# Side-chain edits in a minibinder against a DUF5680 domain-containing protein

The binder covered a surface of the DUF5680 domain-containing protein formed by helices bearing both nonpolar and charged side chains, beside a group of strands rich in aromatic residues. The 83-residue minibinder met the strands with its N-terminal loop and the helical face mainly with its helices 3 and 4.

Target sequence: MPDLAELNDFIVIAKAETYVGDGEHLPSSRNGSHDIGYVSGRWRYLDSYFGGTDFAGQEIIWYDDEPIWAMNYFGHIIVPDLIDGTRAGMVIKAALMRLYLDEKRFLGGYEFEHAYGHYIDHSTGACDHFTGHEAIMVKERKAYELDYRGGLIVP

Starting binder sequence: HHFFFDVEEVLDELLEENEDEFGDFYEEMRDLAEELKDSNFSKEEVREAANEIYDKFKDEYDAEEFHVASDLFLLYLINLANQ

Predicted starting complex, target first:
Amino acid sequence: MPDLAELNDFIVIAKAETYVGDGEHLPSSRNGSHDIGYVSGRWRYLDSYFGGTDFAGQEIIWYDDEPIWAMNYFGHIIVPDLIDGTRAGMVIKAALMRLYLDEKRFLGGYEFEHAYGHYIDHSTGACDHFTGHEAIMVKERKAYELDYRGGLIVP
Amino acid sequence: HHFFFDVEEVLDELLEENEDEFGDFYEEMRDLAEELKDSNFSKEEVREAANEIYDKFKDEYDAEEFHVASDLFLLYLINLANQ
Repeated sequence: MPDLAELNDFIVIAKAETYVGDGEHLPSSRNGSHDIGYVSGRWRYLDSYFGGTDFAGQEIIWYDDEPIWAMNYFGHIIVPDLIDGTRAGMVIKAALMRLYLDEKRFLGGYEFEHAYGHYIDHSTGACDHFTGHEAIMVKERKAYELDYRGGLIVP
Repeated sequence: HHFFFDVEEVLDELLEENEDEFGDFYEEMRDLAEELKDSNFSKEEVREAANEIYDKFKDEYDAEEFHVASDLFLLYLINLANQ
């Protein structure tokens, strides 16, 4: 079993490879799902989700073929007149690119000012058990939001 | 966190619409992209190089489109780089 520091490092690397990079596109695991993977040594990561403007999804990590960690999420555009999916995607990728590559973390909160909106993320807990909420504020209104929750899977 | 948009497609549109406006910035970013074809750079090294180019020009250009294009270039270059 990897320790929490090893897990945290792999989560950040996997998210950088799939949200910032292109990841490995995989066959759908469920009708209509979009599946993106990353493999490094004993570690395997899957992000499997539905949608494209609003989305519901799950990230799973295996170590030595055992599922040890998961995160579930749901995100949606609240005010489409203030931000559409393409612009929201630009804001989120710019923010998460910096969080994953510069800050080298996925939790602990983050704010990032972008031309299309102000990105805000707040989280509670650590990689073993956490919840979080991300949003994009446009003209002082919340125009996009996503909730997430995850942690270790103890058999 | 997966909104559907094609980074290259959006970036190409911005370049066609704004190339003369941000010319030297675009030239340096294109030169960096060309270097990636013939060299092994880590994603970290590419990000550092792209950020140095951004920092060189950020005070010269105050347009919203410059900052959007800069972020899109960075994403594009990182996706070209080897691990």

All structures and binding effects were computed rather than measured. Each variant was compared with the parent sequence, the best design up to that point. Edited positions always belong to the binder.

## The N-terminal loop and helix 3

Under F5W, the interface was predicted to become weaker. In the binder's loop, F5 had rested against target helix residues T86, G89, M90 and K93. The variant could not be placed reliably, so its contacts are unknown, though the larger indole may not have fitted there.

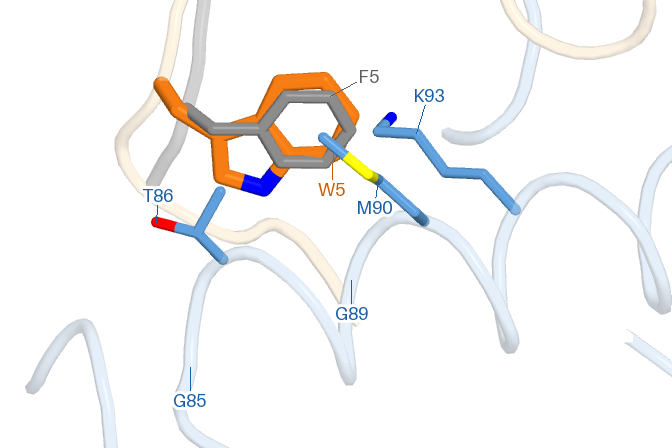
F5W beside target G85, T86, G89, M90 and K93, with the old side chain gray, the new one orange and target residues blue. Each close-up shows one of several predicted models, with close polar atoms joined by dashes; the discussion ignores those that don't recur across predictions.

R47Y appeared beneficial to predicted binding and was carried forward. In helix 3, arginine had formed a salt bridge with target D102 and a hydrogen bond to the L101 backbone, but lay near the like-charged K104. Tyrosine stayed against L101 and D102 and also reached M97. Added nonpolar contact and relief from repulsion probably outweighed the lost polar bonds.

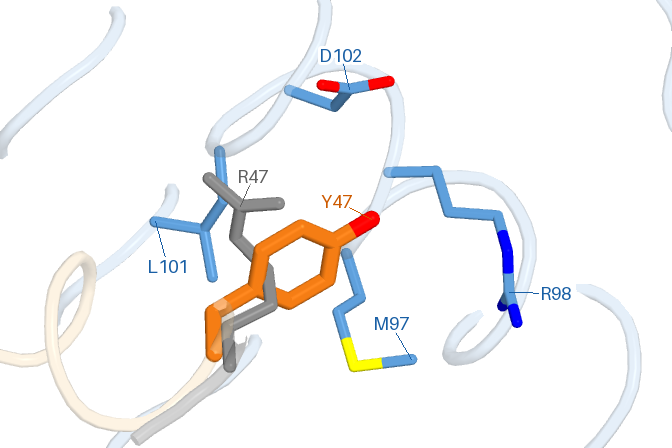
R47Y with target M97, R98, L101 and D102.

The computed effect of F3I, judged against the parent sequence, was neutral, and the edit was not kept. The loop's F3 had filled a pocket lined by target T53, F55, I77, G85, A88, G89, I92 and Y144, whereas isoleucine met only F55. The contacts did not explain why this cost so little.

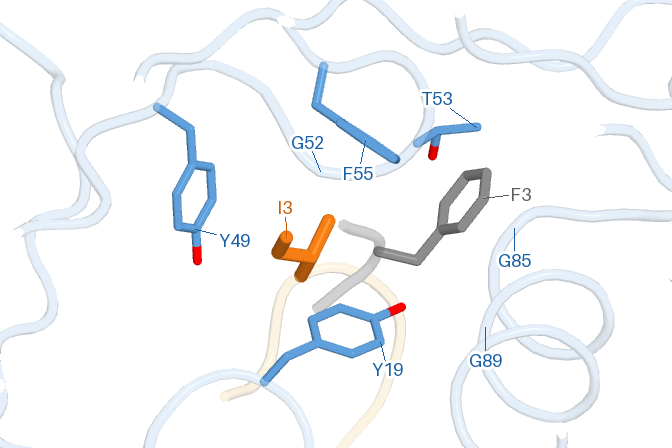
F3I with target Y19, Y49, G52, T53, F55, G85 and G89.

Under F4H and N82R together, modelled binding was essentially unaffected. Histidine replaced a glancing contact with target Y49 and G52 by a hydrogen bond to Y49. Near the binder's C-terminus, where asparagine had made no lasting contact, arginine only brushed target E17, D22 and G23. Neither edit was retained.

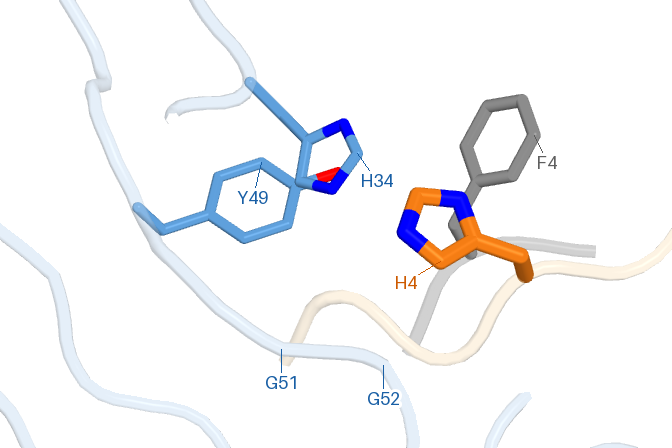
F4H with target H34, Y49, G51 and G52.

Incorporating H1G and F4H was predicted to boost affinity, and both entered the parent sequence. H1 had lain against target Y19 and L96, while glycine merely grazed Y19, F55 and L146. Position 4 remained peripheral, and binder K43 lost a salt bridge to target E17. These contacts offered no clear explanation. Glycine may have freed the loop to settle, but neither edit was tested alone.

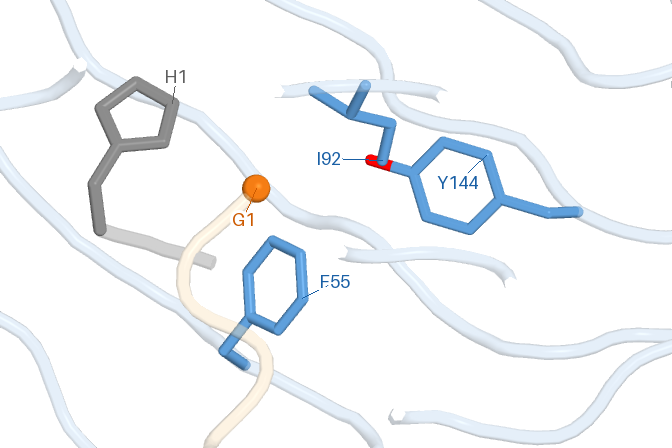
H1G with target F55, I92 and Y144, the old binder laid onto the new pose.

## Helices 3 and 4 on the target's helical face

Under K43G, the predicted interface became neither stronger nor weaker, and lysine stayed. Removing this helix 3 side chain ended its contacts with target E17 and G21, while binder Y47 gained a hydrogen bond to target D102 and drew away from R98. The lysine probably contributed little.

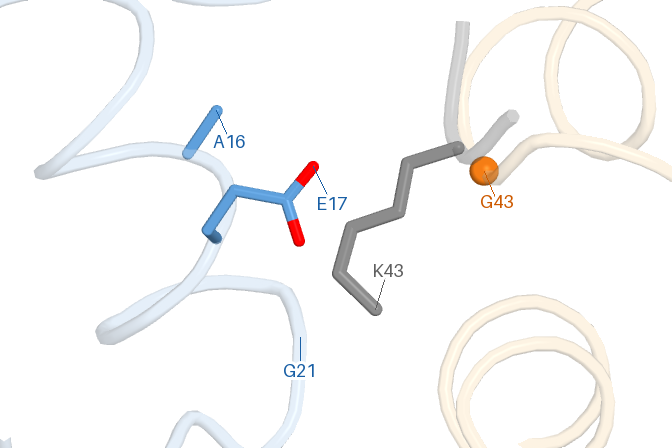
K43G with target A16, E17 and G21.

D71M appeared strongly detrimental to predicted binding. In helix 4, D71 had sat against target A94 and formed a salt bridge with R98. No dependable arrangement emerged for the variant, but methionine cannot balance the arginine's charge, which plausibly accounted for the loss.

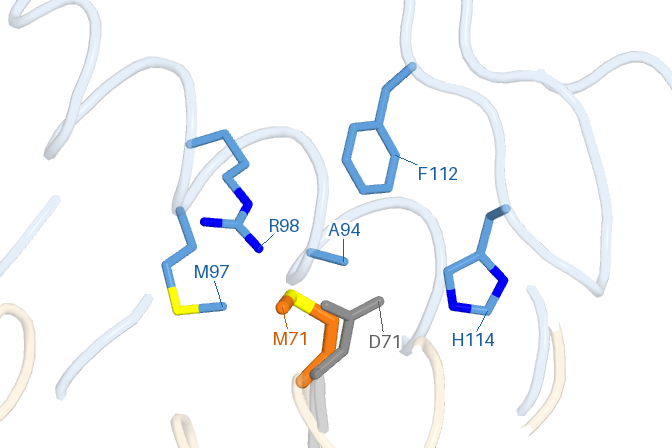
D71M with target A94, M97, R98, F112 and H114.

The computed effect of F3I with L75Y was a large reduction in binding. Isoleucine kept part of the pocket but lost target T53, I77 and I92. In helix 4, leucine had contacted target K93 and M97; tyrosine gave up M97, touched V20 and hydrogen-bonded to K93. New polar bonds from binder H4, K43 and N79 did not compensate. Since F3I alone had been neutral in an earlier parent, the bulky tyrosine was the likelier cause, though it was not isolated.

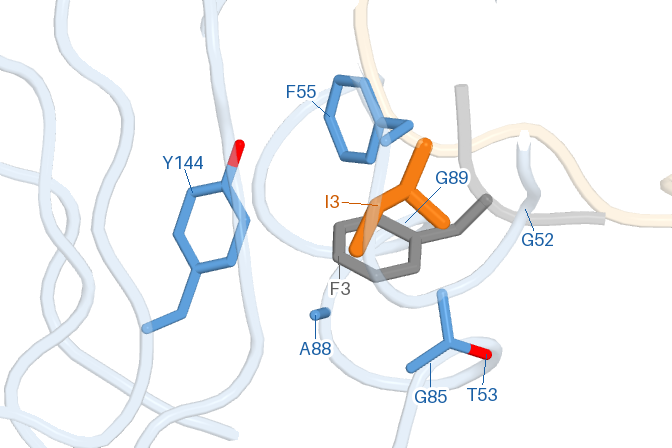
F3I with target G52, T53, F55, G85, A88, G89 and Y144.

Under E44Q, modelled binding was better, and the edit was adopted. In helix 3, glutamate had formed a salt bridge with target K104. Glutamine instead lay against L101 and hydrogen-bonded to its backbone, and binder K43 regained its salt bridge to target E17. Unlike a carboxylate, an amide can donate a hydrogen bond to a backbone carbonyl, which may have been worth more than the ion pair.

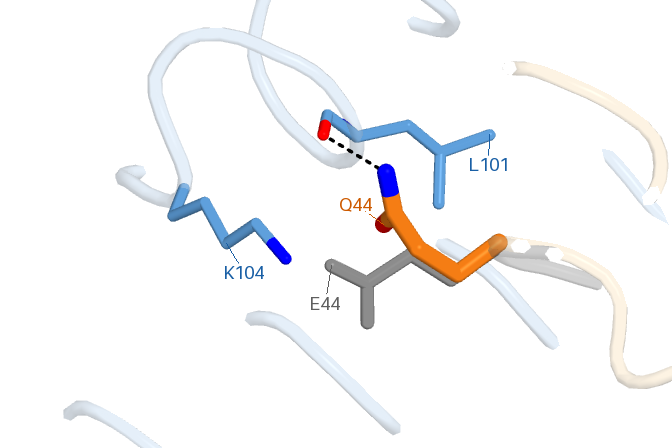
E44Q with target L101 and K104.

## Aromatic positions in the loop and helix 3

Incorporating F5N and Y47F was predicted to reduce affinity sharply. Asparagine only skimmed the target helix that F5 had covered. At position 47, phenylalanine stayed against target R98, L101 and D102 but lost M97 and, lacking a hydroxyl, the hydrogen bond to D102. Either edit could have been responsible.

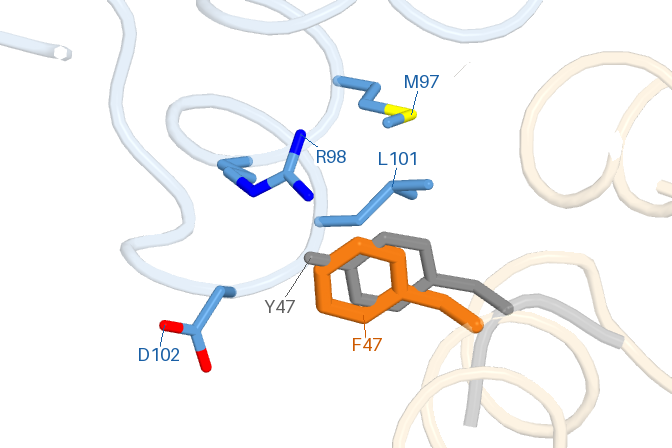
Y47F with target M97, R98, L101 and D102.

Under Y47H, the predicted interface became much weaker. Histidine preserved the hydrogen bond to target D102 and the contact with L101, but its smaller ring no longer met M97 or R98. The hydrogen bond alone therefore seemed insufficient.

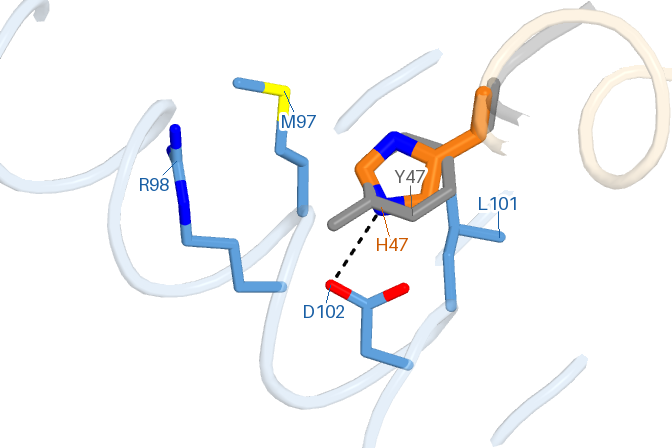
Y47H with target M97, R98, L101 and D102.

F3W appeared detrimental to modelled binding. Tryptophan kept target T53, F55, G85 and G89 and added G52, but lost I77, A88, I92 and Y144. Binder K43 also lost its salt bridge. The indole was probably too large to seat well in the pocket.

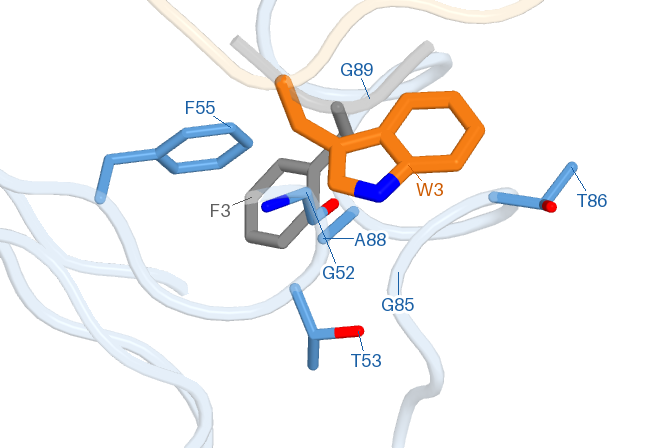
F3W with target G52, T53, F55, G85, T86, A88 and G89.

The computed effect of F5Q was a reduction in binding. Glutamine held none of phenylalanine's contacts with target T86, G89, M90 and K93. New hydrogen bonds from binder H2 to target Y19 and from H4 to K93 did not make up the difference. Together with F5W, this suggested a need for a nonpolar group of about phenyl size.

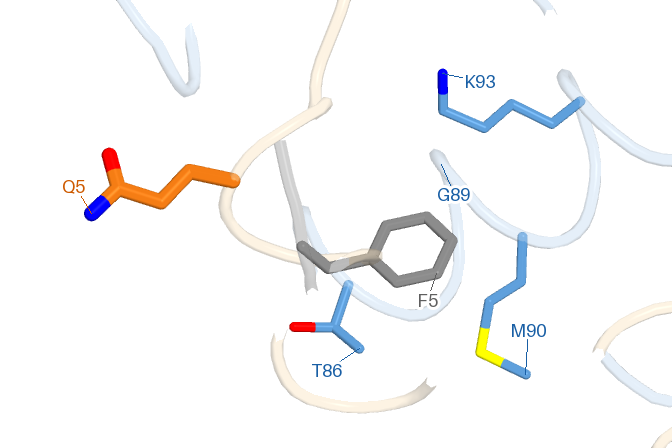
F5Q with target T86, G89, M90 and K93.

## Helix 4, the N-terminus and helix 3

Under L72M and I78V, both in helix 4, predicted binding was about the same, and the parent sequence stood. Methionine met target M90 as leucine had, while valine exchanged isoleucine's contacts with V20 and M97 for one with L101. Both positions remained nonpolar, which may explain the tolerance.

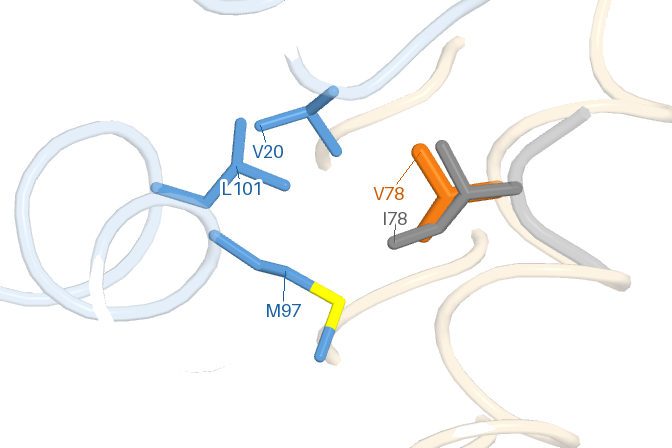
I78V with target V20, M97 and L101.

Incorporating G1K and H2R was not expected to alter affinity, and neither was kept. Where glycine had made only faint contacts, lysine lay against target Y19 and formed a backbone hydrogen bond to Y73. Arginine retained histidine's contact with Y19 but lost Y49, so gains and losses may have cancelled.

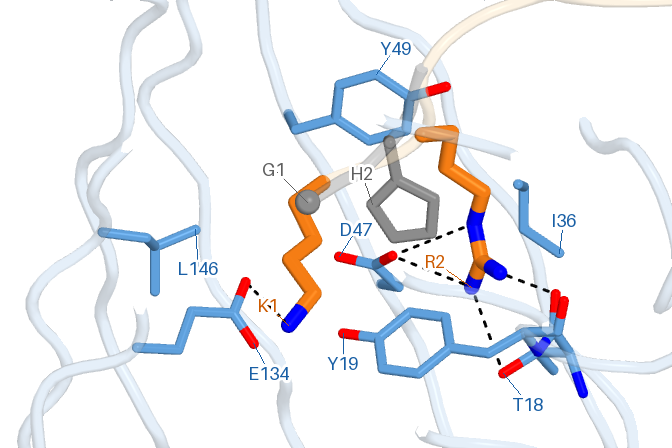
H2R and G1K with target T18, Y19, I36, D47, Y49, E134 and L146.

Under Y47N, the modelled interface became weaker. Asparagine hydrogen-bonded to target R98 and D102 and touched L101, but fell short of M97, and binder D71 lost its salt bridge to R98. Polar bonds again seemed unable to replace tyrosine's reach.

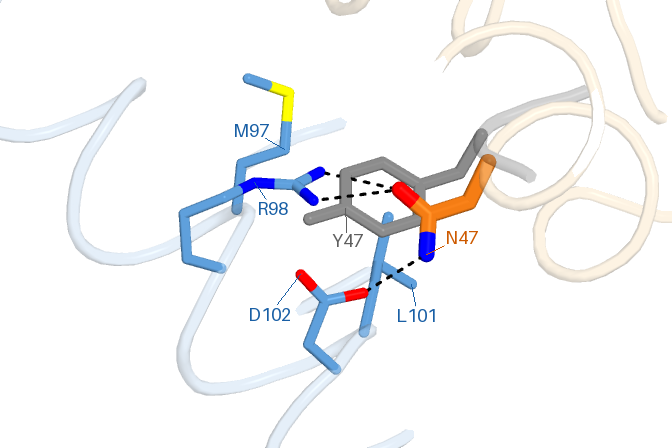
Y47N with target M97, R98, L101 and D102.

I78L appeared inconsequential for predicted binding and was set aside. Leucine kept target V20 and traded M97 for L101, while binder K43 lost its salt bridge and Y47 its contact with target R98. This end of helix 4 seemed to accept different aliphatic shapes.

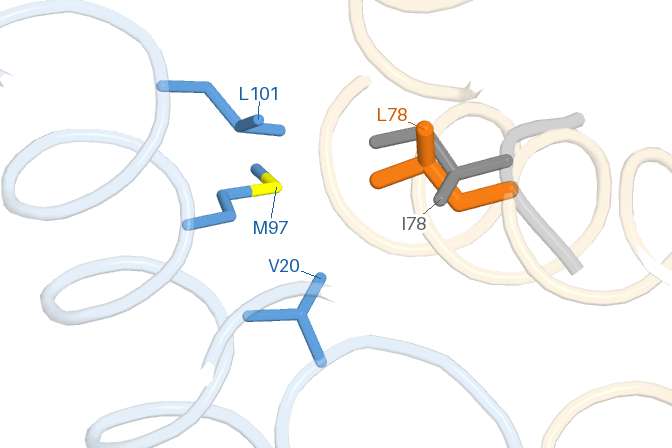
I78L with target V20, M97 and L101.

## The target's F55 pocket and L101 patch

The computed effect of F3I, judged against a parent sequence now carrying G1, H4 and Q44, was an improvement, and the edit was carried forward. Isoleucine kept target T53, F55, G85 and A88, gave up I77, G89, I92 and Y144, and formed a backbone hydrogen bond to Y19. Binder G1 gained a backbone hydrogen bond to target E59, and H2 moved against I92 and L96. The smaller side chain probably let the loop reseat, perhaps aided by the glycine that was absent when F3I proved neutral.

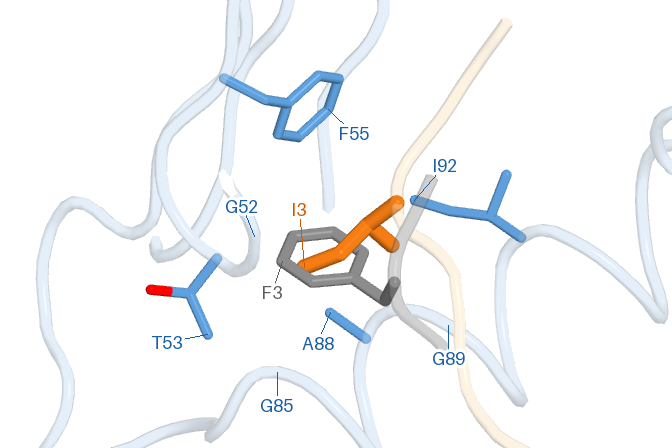
F3I with target G52, T53, F55, G85, A88, G89 and I92.

Under Y47L, predicted binding was much worse. Leucine still touched target L101 and D102 but lost M97 and the hydrogen bond to D102. Farther away, binder G1 lost backbone hydrogen bonds to target D47 and Y73. A shorter, purely nonpolar side chain apparently could not stand in for tyrosine.

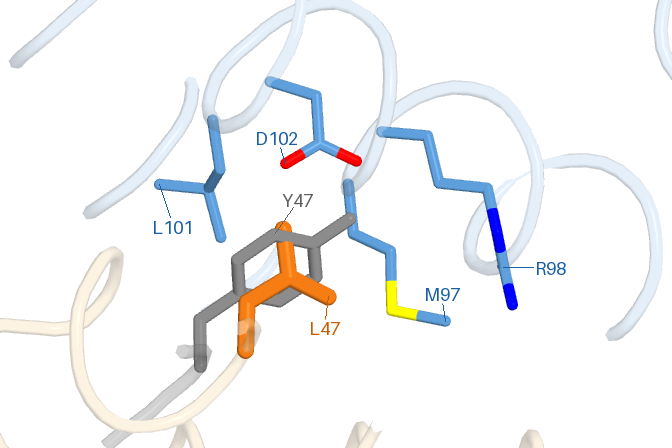
Y47L with target M97, R98, L101 and D102.

## The resulting interface

The best design carried H1G, F3I, F4H, E44Q and R47Y. It was predicted to bind far better than the starting design, with a confidently modelled interface.

Final binder sequence: GHIHFDVEEVLDELLEENEDEFGDFYEEMRDLAEELKDSNFSKQEVYEAANEIYDKFKDEYDAEEFHVASDLFLLYLINLANQ

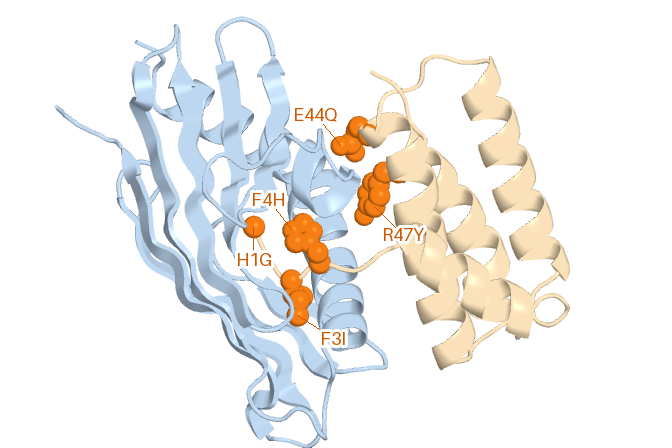
The whole final complex, with the target pale blue, the binder pale orange and side chains that differ from the start as orange spheres.

On the helical face, the predictions favored tyrosine at binder position 47, the only residue tried there that reached target M97, and one that also hydrogen-bonded to D102. They favored an amide at 44 beside the target L101 backbone and aspartate at 71 opposite R98. Nonpolar residues at 72, 74, 75 and 78 covered target M90, M97 and V20, with some latitude at 72 and 78, while the side chain at 43 appeared dispensable.

In the N-terminal loop, the predictions favored phenylalanine at 5 against the target helix around G89 and M90. They preferred isoleucine at 3 beside F55 in a loop carrying G1 and H4, where the G1 backbone bonded to target D47, E59 and Y73. They argued against tryptophan at 3 or 5, polar residues at 5, methionine at 71, smaller residues at 47 and, less certainly, tyrosine at 75.